User: The target is a bacterial oxidoreductase of the short-chain dehydrogenase/reductase family: MNIPDNWQPQDTLLDKRVILVTGAASGIGAATAKRCATAGATVILLDKSVPGLEQVYDEIESAGHAQPAIYPMDLEGASEKDYADLAETVEREFGQLDGLLHNAAMLGALVPMAHFETELWYKIMQINLNAPFLMTRACLELLMKSDDASVVFNSDAVGRHGKAYWGAYGISKAGLENLMQVLADEMETNTTVRFNSYDPGPVMTALRALAYPGEAPGKVPEPDEVIDPLLYLLSADSKNITGQQFSLGKNTTV

The starting design is a 64-residue minibinder: GEPDYPKFKKDIEEFYSRLFGQPVEVLSIELLGQTKEEFYLKIRYYFKSESEEDYKEQDIFMEK

Co-folded model of the target and the binder:
Amino acid sequence: MNIPDNWQPQDTLLDKRVILVTGAASGIGAATAKRCATAGATVILLDKSVPGLEQVYDEIESAGHAQPAIYPMDLEGASEKDYADLAETVEREFGQLDGLLHNAAMLGALVPMAHFETELWYKIMQINLNAPFLMTRACLELLMKSDDASVVFNSDAVGRHGKAYWGAYGISKAGLENLMQVLADEMETNTTVRFNSYDPGPVMTALRALAYPGEAPGKVPEPDEVIDPLLYLLSADSKNITGQQFSLGKNTTV
Amino acid sequence: GEPDYPKFKKDIEEFYSRLFGQPVEVLSIELLGQTKEEFYLKIRYYFKSESEEDYKEQDIFMEK
């Protein structure tokens, strides 16, 4: 599914919304957090990189937008209690949660499955799959208090169709797609909470530049160029859309 | 097919030198696997301003 043709975010698109973004210190997460703030949201910035979070915080504040919050958290080592503490902090400080973007992810190693290191497998599953589940579950009561809460899972084409050497990363994204559909089906009839996924396609990140040295300059978009669907999905413009797999265009579901 | 190692060494060195803004040399390229479209490689490289003993490792994809 794609966003409507010629859709563009308005400056008030996310007014009065409280939106939690994971992986907010860099890449798509940082770009989305800043654009959400520009659209009127109060953004909670979650990442393990305190310096990266502080940079995004300073950019939002100096632009004159609603003061964001910083929540340093290492998803690899996080316990069930840590997610409960996060939800309690959000309730205490804001009293609401209207958006949750699961963007934090680890690529790991791109190797044959027969040679995939077990500890790296556990680490990737913990960050990419378990954390989105545990965090969503911990925040679910807060999300249900909202008139139009939206939970968005940043996905990947390799989670929609298996590709050699994408290993634990690709499998974790496939699990995330199914988790999104399970939650959407359970919650659609009795709540207003929505659950959707988005595949941005390939994006120029630091990790991609290192992994694809033969790729032509300008072949893939920058993070800022791929985030309009995330803004759409976090907003009332996508009200009543749940359980759907979104793409930037040519990267549709199989 | 097999990787064109001389070409890949040259292409990687050129790309990384531009990316990092300083000369890079590739010390080794190891084939880890491949698909119909891509080679999957482990490389060792270093910044020529530093010692070879300070090499870095990176897993990469190269088009066939």

Where do they meet?

Advisor: The binder's first helix and its strands cover the target's helical residues A209 to A211 and loop residues including L110, Y165 and P213. Every structure and effect on binding described here comes from computation rather than experiment.

User: The binder's Q58, on strand 3, rests against the target's L210. Any binding benefit from Q to I at position 58?

Advisor: None. It's a large predicted liability, and the mutant has no reliable bound pose. A branched, nonpolar side chain may fit poorly where a flexible, polar one sits.

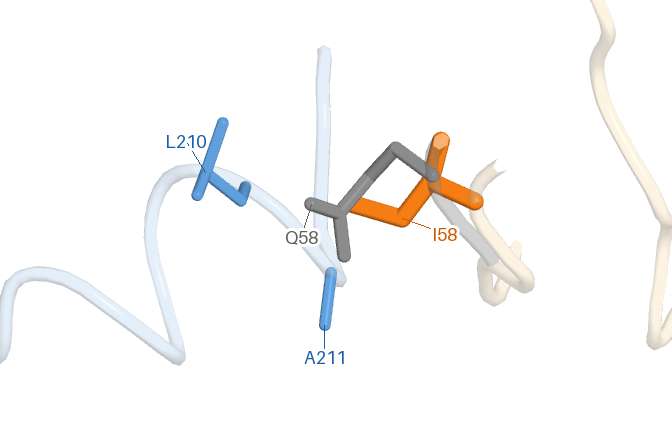
Q to I at position 58, with the old side chain gray, the new one orange, and target residues L210 and A211 blue. Dashes in these pictures mark polar contacts in a single prediction; the text goes by what most predictions agree on, which may be fewer bonds.

User: The binder's Y16, on helix 1, hydrogen-bonds to the target's L210 backbone and contacts L210 and P213. Its loop residue T35 grazes target A164 and Y165. Any penalty from combining Y to F at position 16, T to W at position 35 and Q to Y at position 58?

Advisor: Yes, a large predicted penalty, with no dependable pose. Losing the Y16 hydroxyl could matter, but the three effects can't be separated.

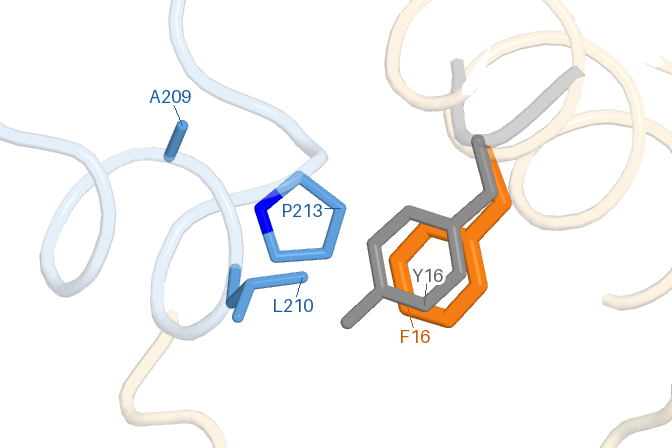
Y to F at position 16, overlaid on the parent's pose near target A209, L210 and P213.

User: The binder's I60, on strand 3, lies against target A211 and P213. Does I to Y at position 60 weaken binding?

Advisor: Yes, predicted binding falls sharply, and the binder's placement becomes uncertain. Tyrosine is probably too bulky here.

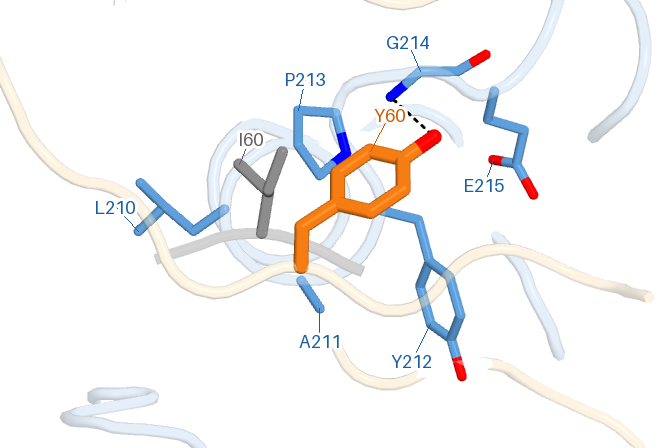
I to Y at position 60, beside target residues L210 through E215.

User: Its neighbor D59 lightly brushes target A109, V111, L210 and A211. Any benefit from D to E at position 59?

Advisor: No predicted benefit, no harm, so D59 stays. Glutamate skims target L110, L210 and A211, and presumably changes little because it keeps the charge.

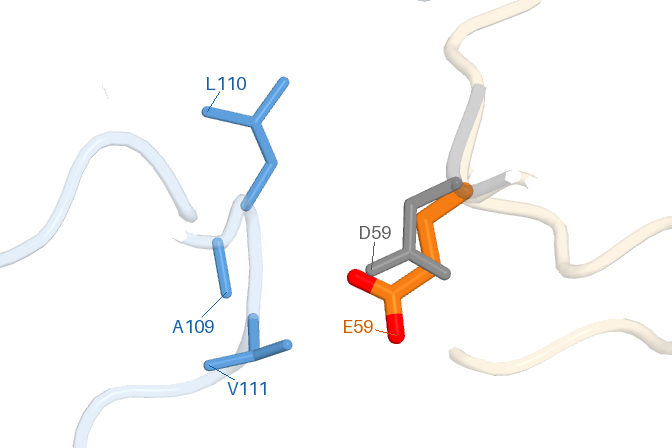
D to E at position 59, near target A109, L110 and V111.

User: Any penalty from Y to V at position 16, replacing the ring that meets target L210 and P213?

Advisor: Yes, a heavy computed penalty, and no convincing pose emerges. Valine lacks both the ring's reach and its hydrogen-bonding hydroxyl, and either loss could be responsible.

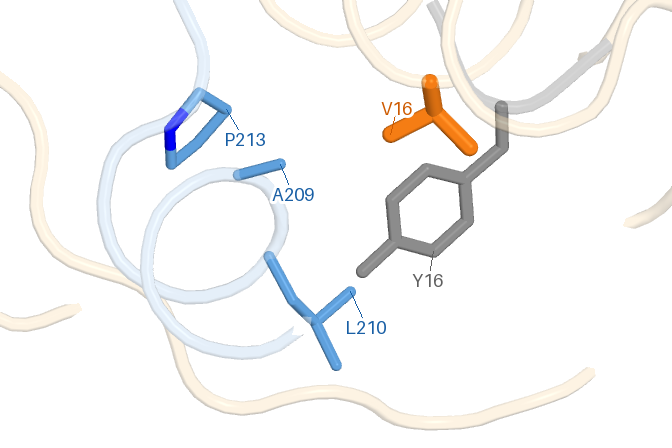
Y to V at position 16, near target A209, L210 and P213.

User: The binder's I12, on helix 1, just reaches target P213, while Q58 and I60 cover target L210, A211 and P213. Do I to L at position 12, Q to Y at position 58 and I to R at position 60 together weaken binding?

Advisor: Yes, greatly, according to the prediction. The new contacts are unresolved, and no single substitution can be blamed.

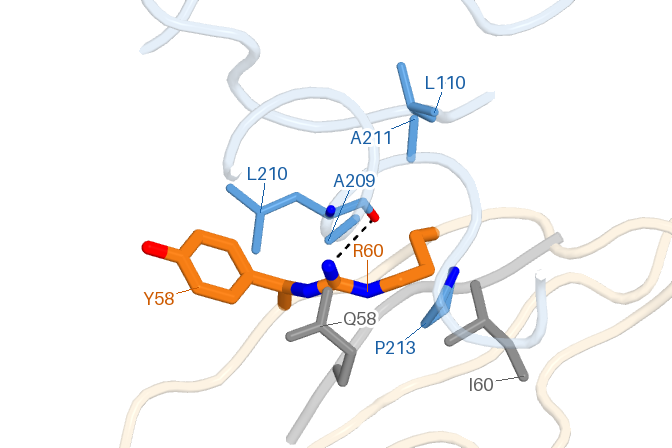
I to R at position 60 and Q to Y at position 58, near target L110, L210, A211 and P213.

User: The binder's Y40, on strand 2, hydrogen-bonds to the target's L110 backbone and contacts L110, V111 and Y165. Any benefit from Y to Q at position 40, plus Y to F at position 16 and I to L at position 60, both facing target P213?

Advisor: None. The set is a major predicted liability, without a trustworthy pose. Altering several packing residues at once may loosen the fit.

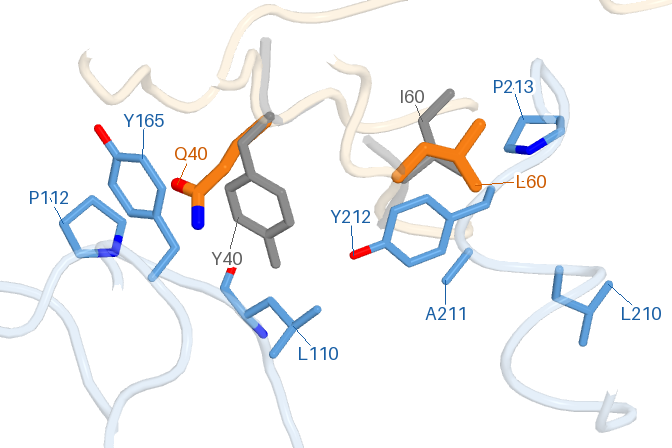
Y to Q at position 40 and I to L at position 60, overlaid on the parent's pose near target L110, Y165, A211 and P213.

User: Any penalty from I to L at position 12 alone, given its faint contact with target P213?

Advisor: Yes, a large predicted penalty, and the pose is uncertain. That faint contact doesn't explain it; perhaps isoleucine's shape helps seat the binder's helix.

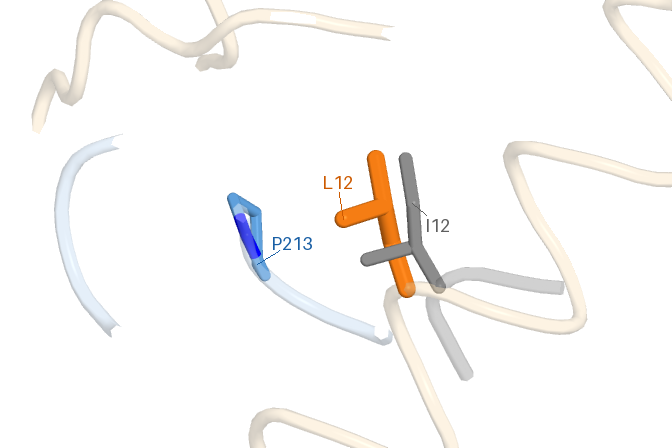
I to L at position 12, beside target P213.

User: Does D to R at position 59 weaken binding, where aspartate skirts target A109 and V111?

Advisor: Yes, modelled binding is weaker, with no well-defined pose. The reversed charge or added length may be awkward in this sequence. The starting design remains the parent sequence.

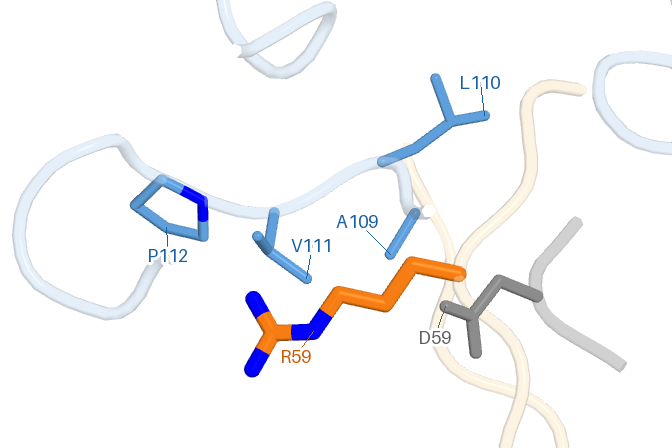
D to R at position 59, beside target residues A109 through P112.

User: The binder's D11, on helix 1, makes no consistent target contact. Any benefit from D to I at position 11?

Advisor: Yes, a predicted benefit, and this mutant becomes the parent sequence. I11 makes no consistent contact either, so the gain may be indirect, perhaps through a steadier helix.

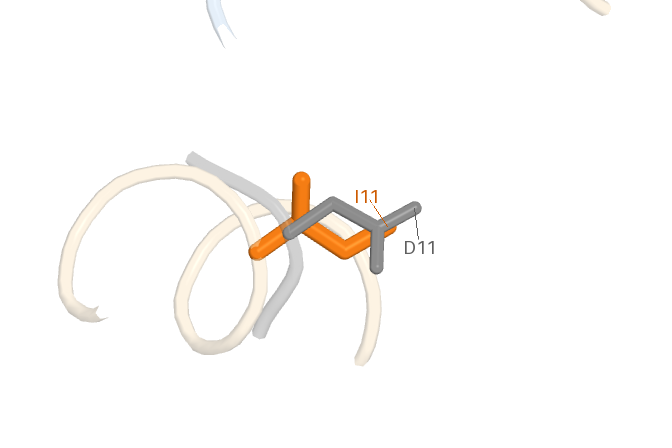
D to I at position 11, with no target residue close enough to show.

User: On the same helix, F15 leans on target P213. Any penalty from F to A at position 15?

Advisor: None; it's a predicted bonus, and A15 is carried forward. Alanine still contacts P213, and its small size may let the helix settle more comfortably.

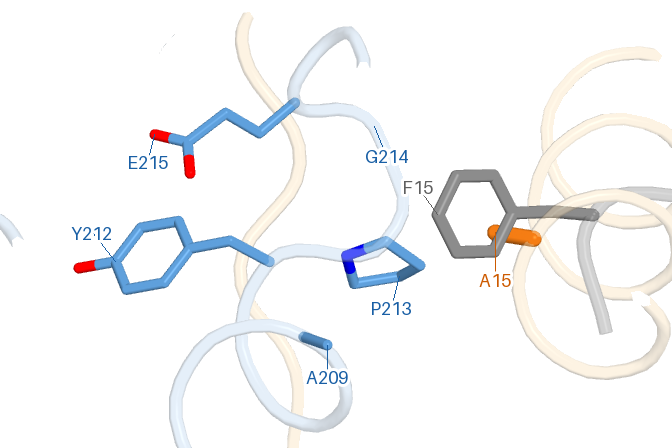
F to A at position 15, near target A209, Y212, P213 and G214.

User: The binder's I12 now sits against target P213, and its M62, on strand 3, against P213 and G214. Do I to L at position 12 and M to L at position 62 weaken binding?

Advisor: Yes, computed binding is far weaker. L12 keeps the P213 contact, while L62 only grazes G214. That lost packing may contribute, but L12 alone is already damaging in the starting design.

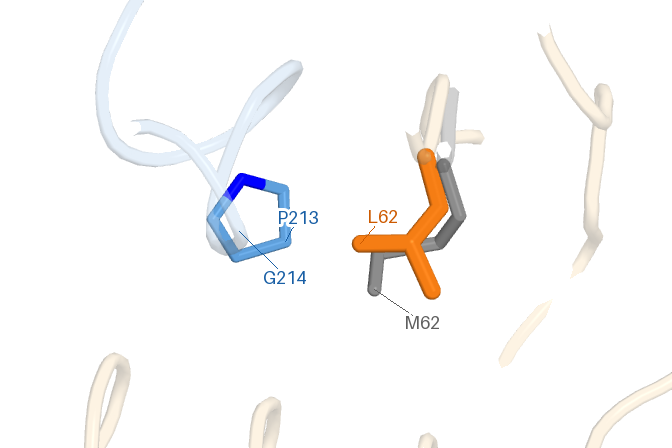
M to L at position 62, beside target P213 and G214.

User: The binder's Y40 now hydrogen-bonds to the backbones of target L110 and V111, contacting both and Y165. Its F61, on strand 3, touches target L110, Y165 and Y212 and shares a backbone hydrogen bond with A211. Any benefit from Y to I at position 40 with F to V at position 61?

Advisor: Yes, a predicted benefit, and both enter the parent sequence. I40 contacts L110 and Y165, while V61 keeps Y212 and the backbone bond. Two large rings may crowd this patch, though neither substitution is isolated.

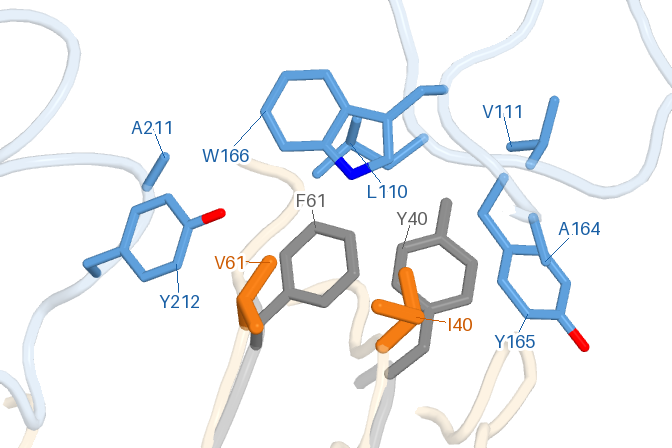
F to V at position 61 and Y to I at position 40, near target L110, Y165, A211 and Y212.

User: In this parent sequence, D59 presses against target L110 and hydrogen-bonds to its backbone. Any penalty from D to R at position 59 here?

Advisor: None predicted, and no bonus either, so D59 stays. Arginine lies along target A109 and V111, possibly offsetting the lost bond. Its cost seems to depend on the surrounding sequence.

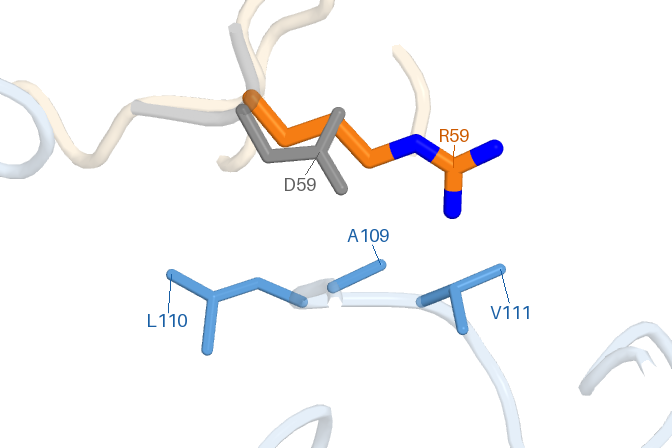
D to R at position 59, near target A109, L110 and V111.

User: The binder's F20, on helix 1, covers target L210, and its E63, on strand 3, forms a salt bridge with target K219. Do F to E at position 20 and E to L at position 63 weaken binding?

Advisor: Yes, the predicted loss is large. E20 hardly reaches L210, and L63 has no lasting target contact. Losing the hydrophobic cover, the charge pair or both could explain it.

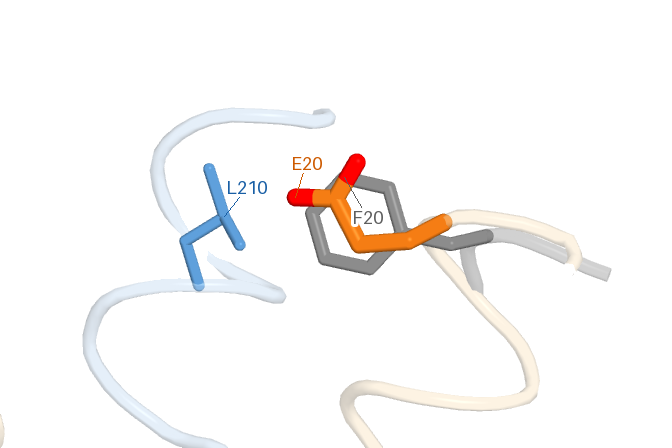
F to E at position 20, beside target L210.

User: Any benefit from A to S at position 15, where alanine touches target P213?

Advisor: No benefit and no harm are expected, so A15 stays. Serine keeps the contact and adds a hydrogen bond to the P213 backbone, which may only repay the cost of shedding water.

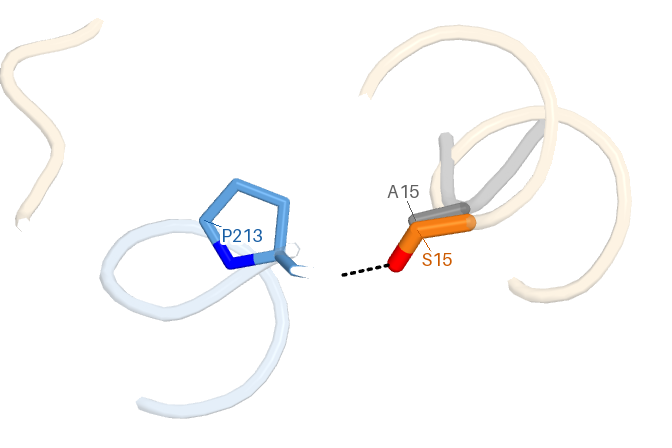
A to S at position 15, beside target P213.

User: The binder's Y45, on strand 2, makes glancing contact with target L210. Any penalty from Y to L at position 45?

Advisor: Yes, a predicted penalty. L45 loses that contact, binder I12 and M62 lose their packing against P213, and Q58 loses its hold on L210. The tyrosine may brace other interface residues.

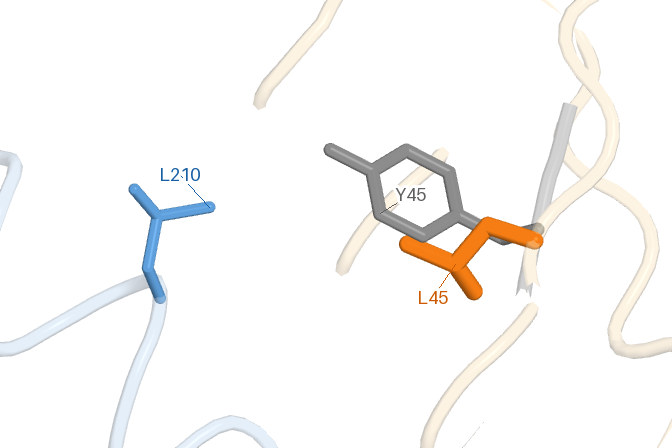
Y to L at position 45, near target L210.

User: The binder's L32, on strand 1, skims target L110, V111 and P112. Its I40 meets target L110 and Y165, and its Q58 meets L210. Do L to V at position 32, I to Y at position 40 and Q to R at position 58 weaken binding?

Advisor: No, together they strengthen predicted binding and are kept. V32 brushes L110 and P112, and R58 rests on L210. Y40 contacts target L110, Y165 and W166, hydrogen-bonding to W166. Tyrosine may fit better alongside the binder's smaller V61, but the gain belongs to the whole set.

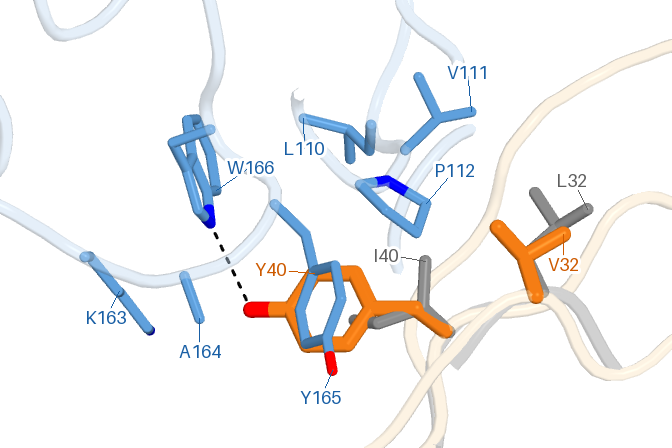
I to Y at position 40 and L to V at position 32, near target L110, P112, Y165 and W166.

User: Which design ranks best overall?

Advisor: That mutant, whose predicted binding is far better than the starting design's: GEPDYPKFKKIIEEAYSRLFGQPVEVLSIELVGQTKEEFYLKIRYYFKSESEEDYKERDIVMEK

It differs from the start by carrying I11, A15, V32, R58 and V61, and its interface is modelled with confidence.

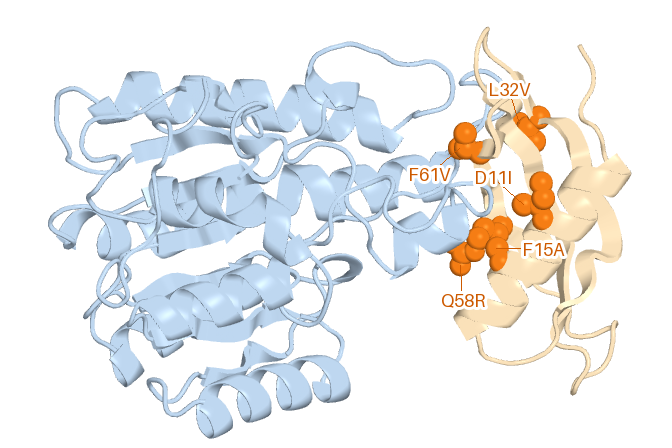
The final complex, with the target pale blue, the binder pale orange and side chains that differ from the start as orange spheres.

User: What does this target want from a binder?

Advisor: The predictions favor close, largely hydrophobic packing around the target's L210 and P213, supplied by binder I12, Y16, L19, F20, I60 and M62. Position 15 does best with a small side chain, and position 58 appears to suit a long, flexible one with a polar tip.

Toward the target's L110, Y165 and W166, the favored design places Y40, alongside a compact V61 whose backbone pairs with target A211. It retains salt bridges from binder E38 and E63 to target K163 and K219, respectively. Binder I11 and Y45 seem to help indirectly.

The predictions argue against leucine at binder positions 12 or 45, valine at 16, isoleucine at 58, tyrosine at 60, and giving up F20 and E63 together.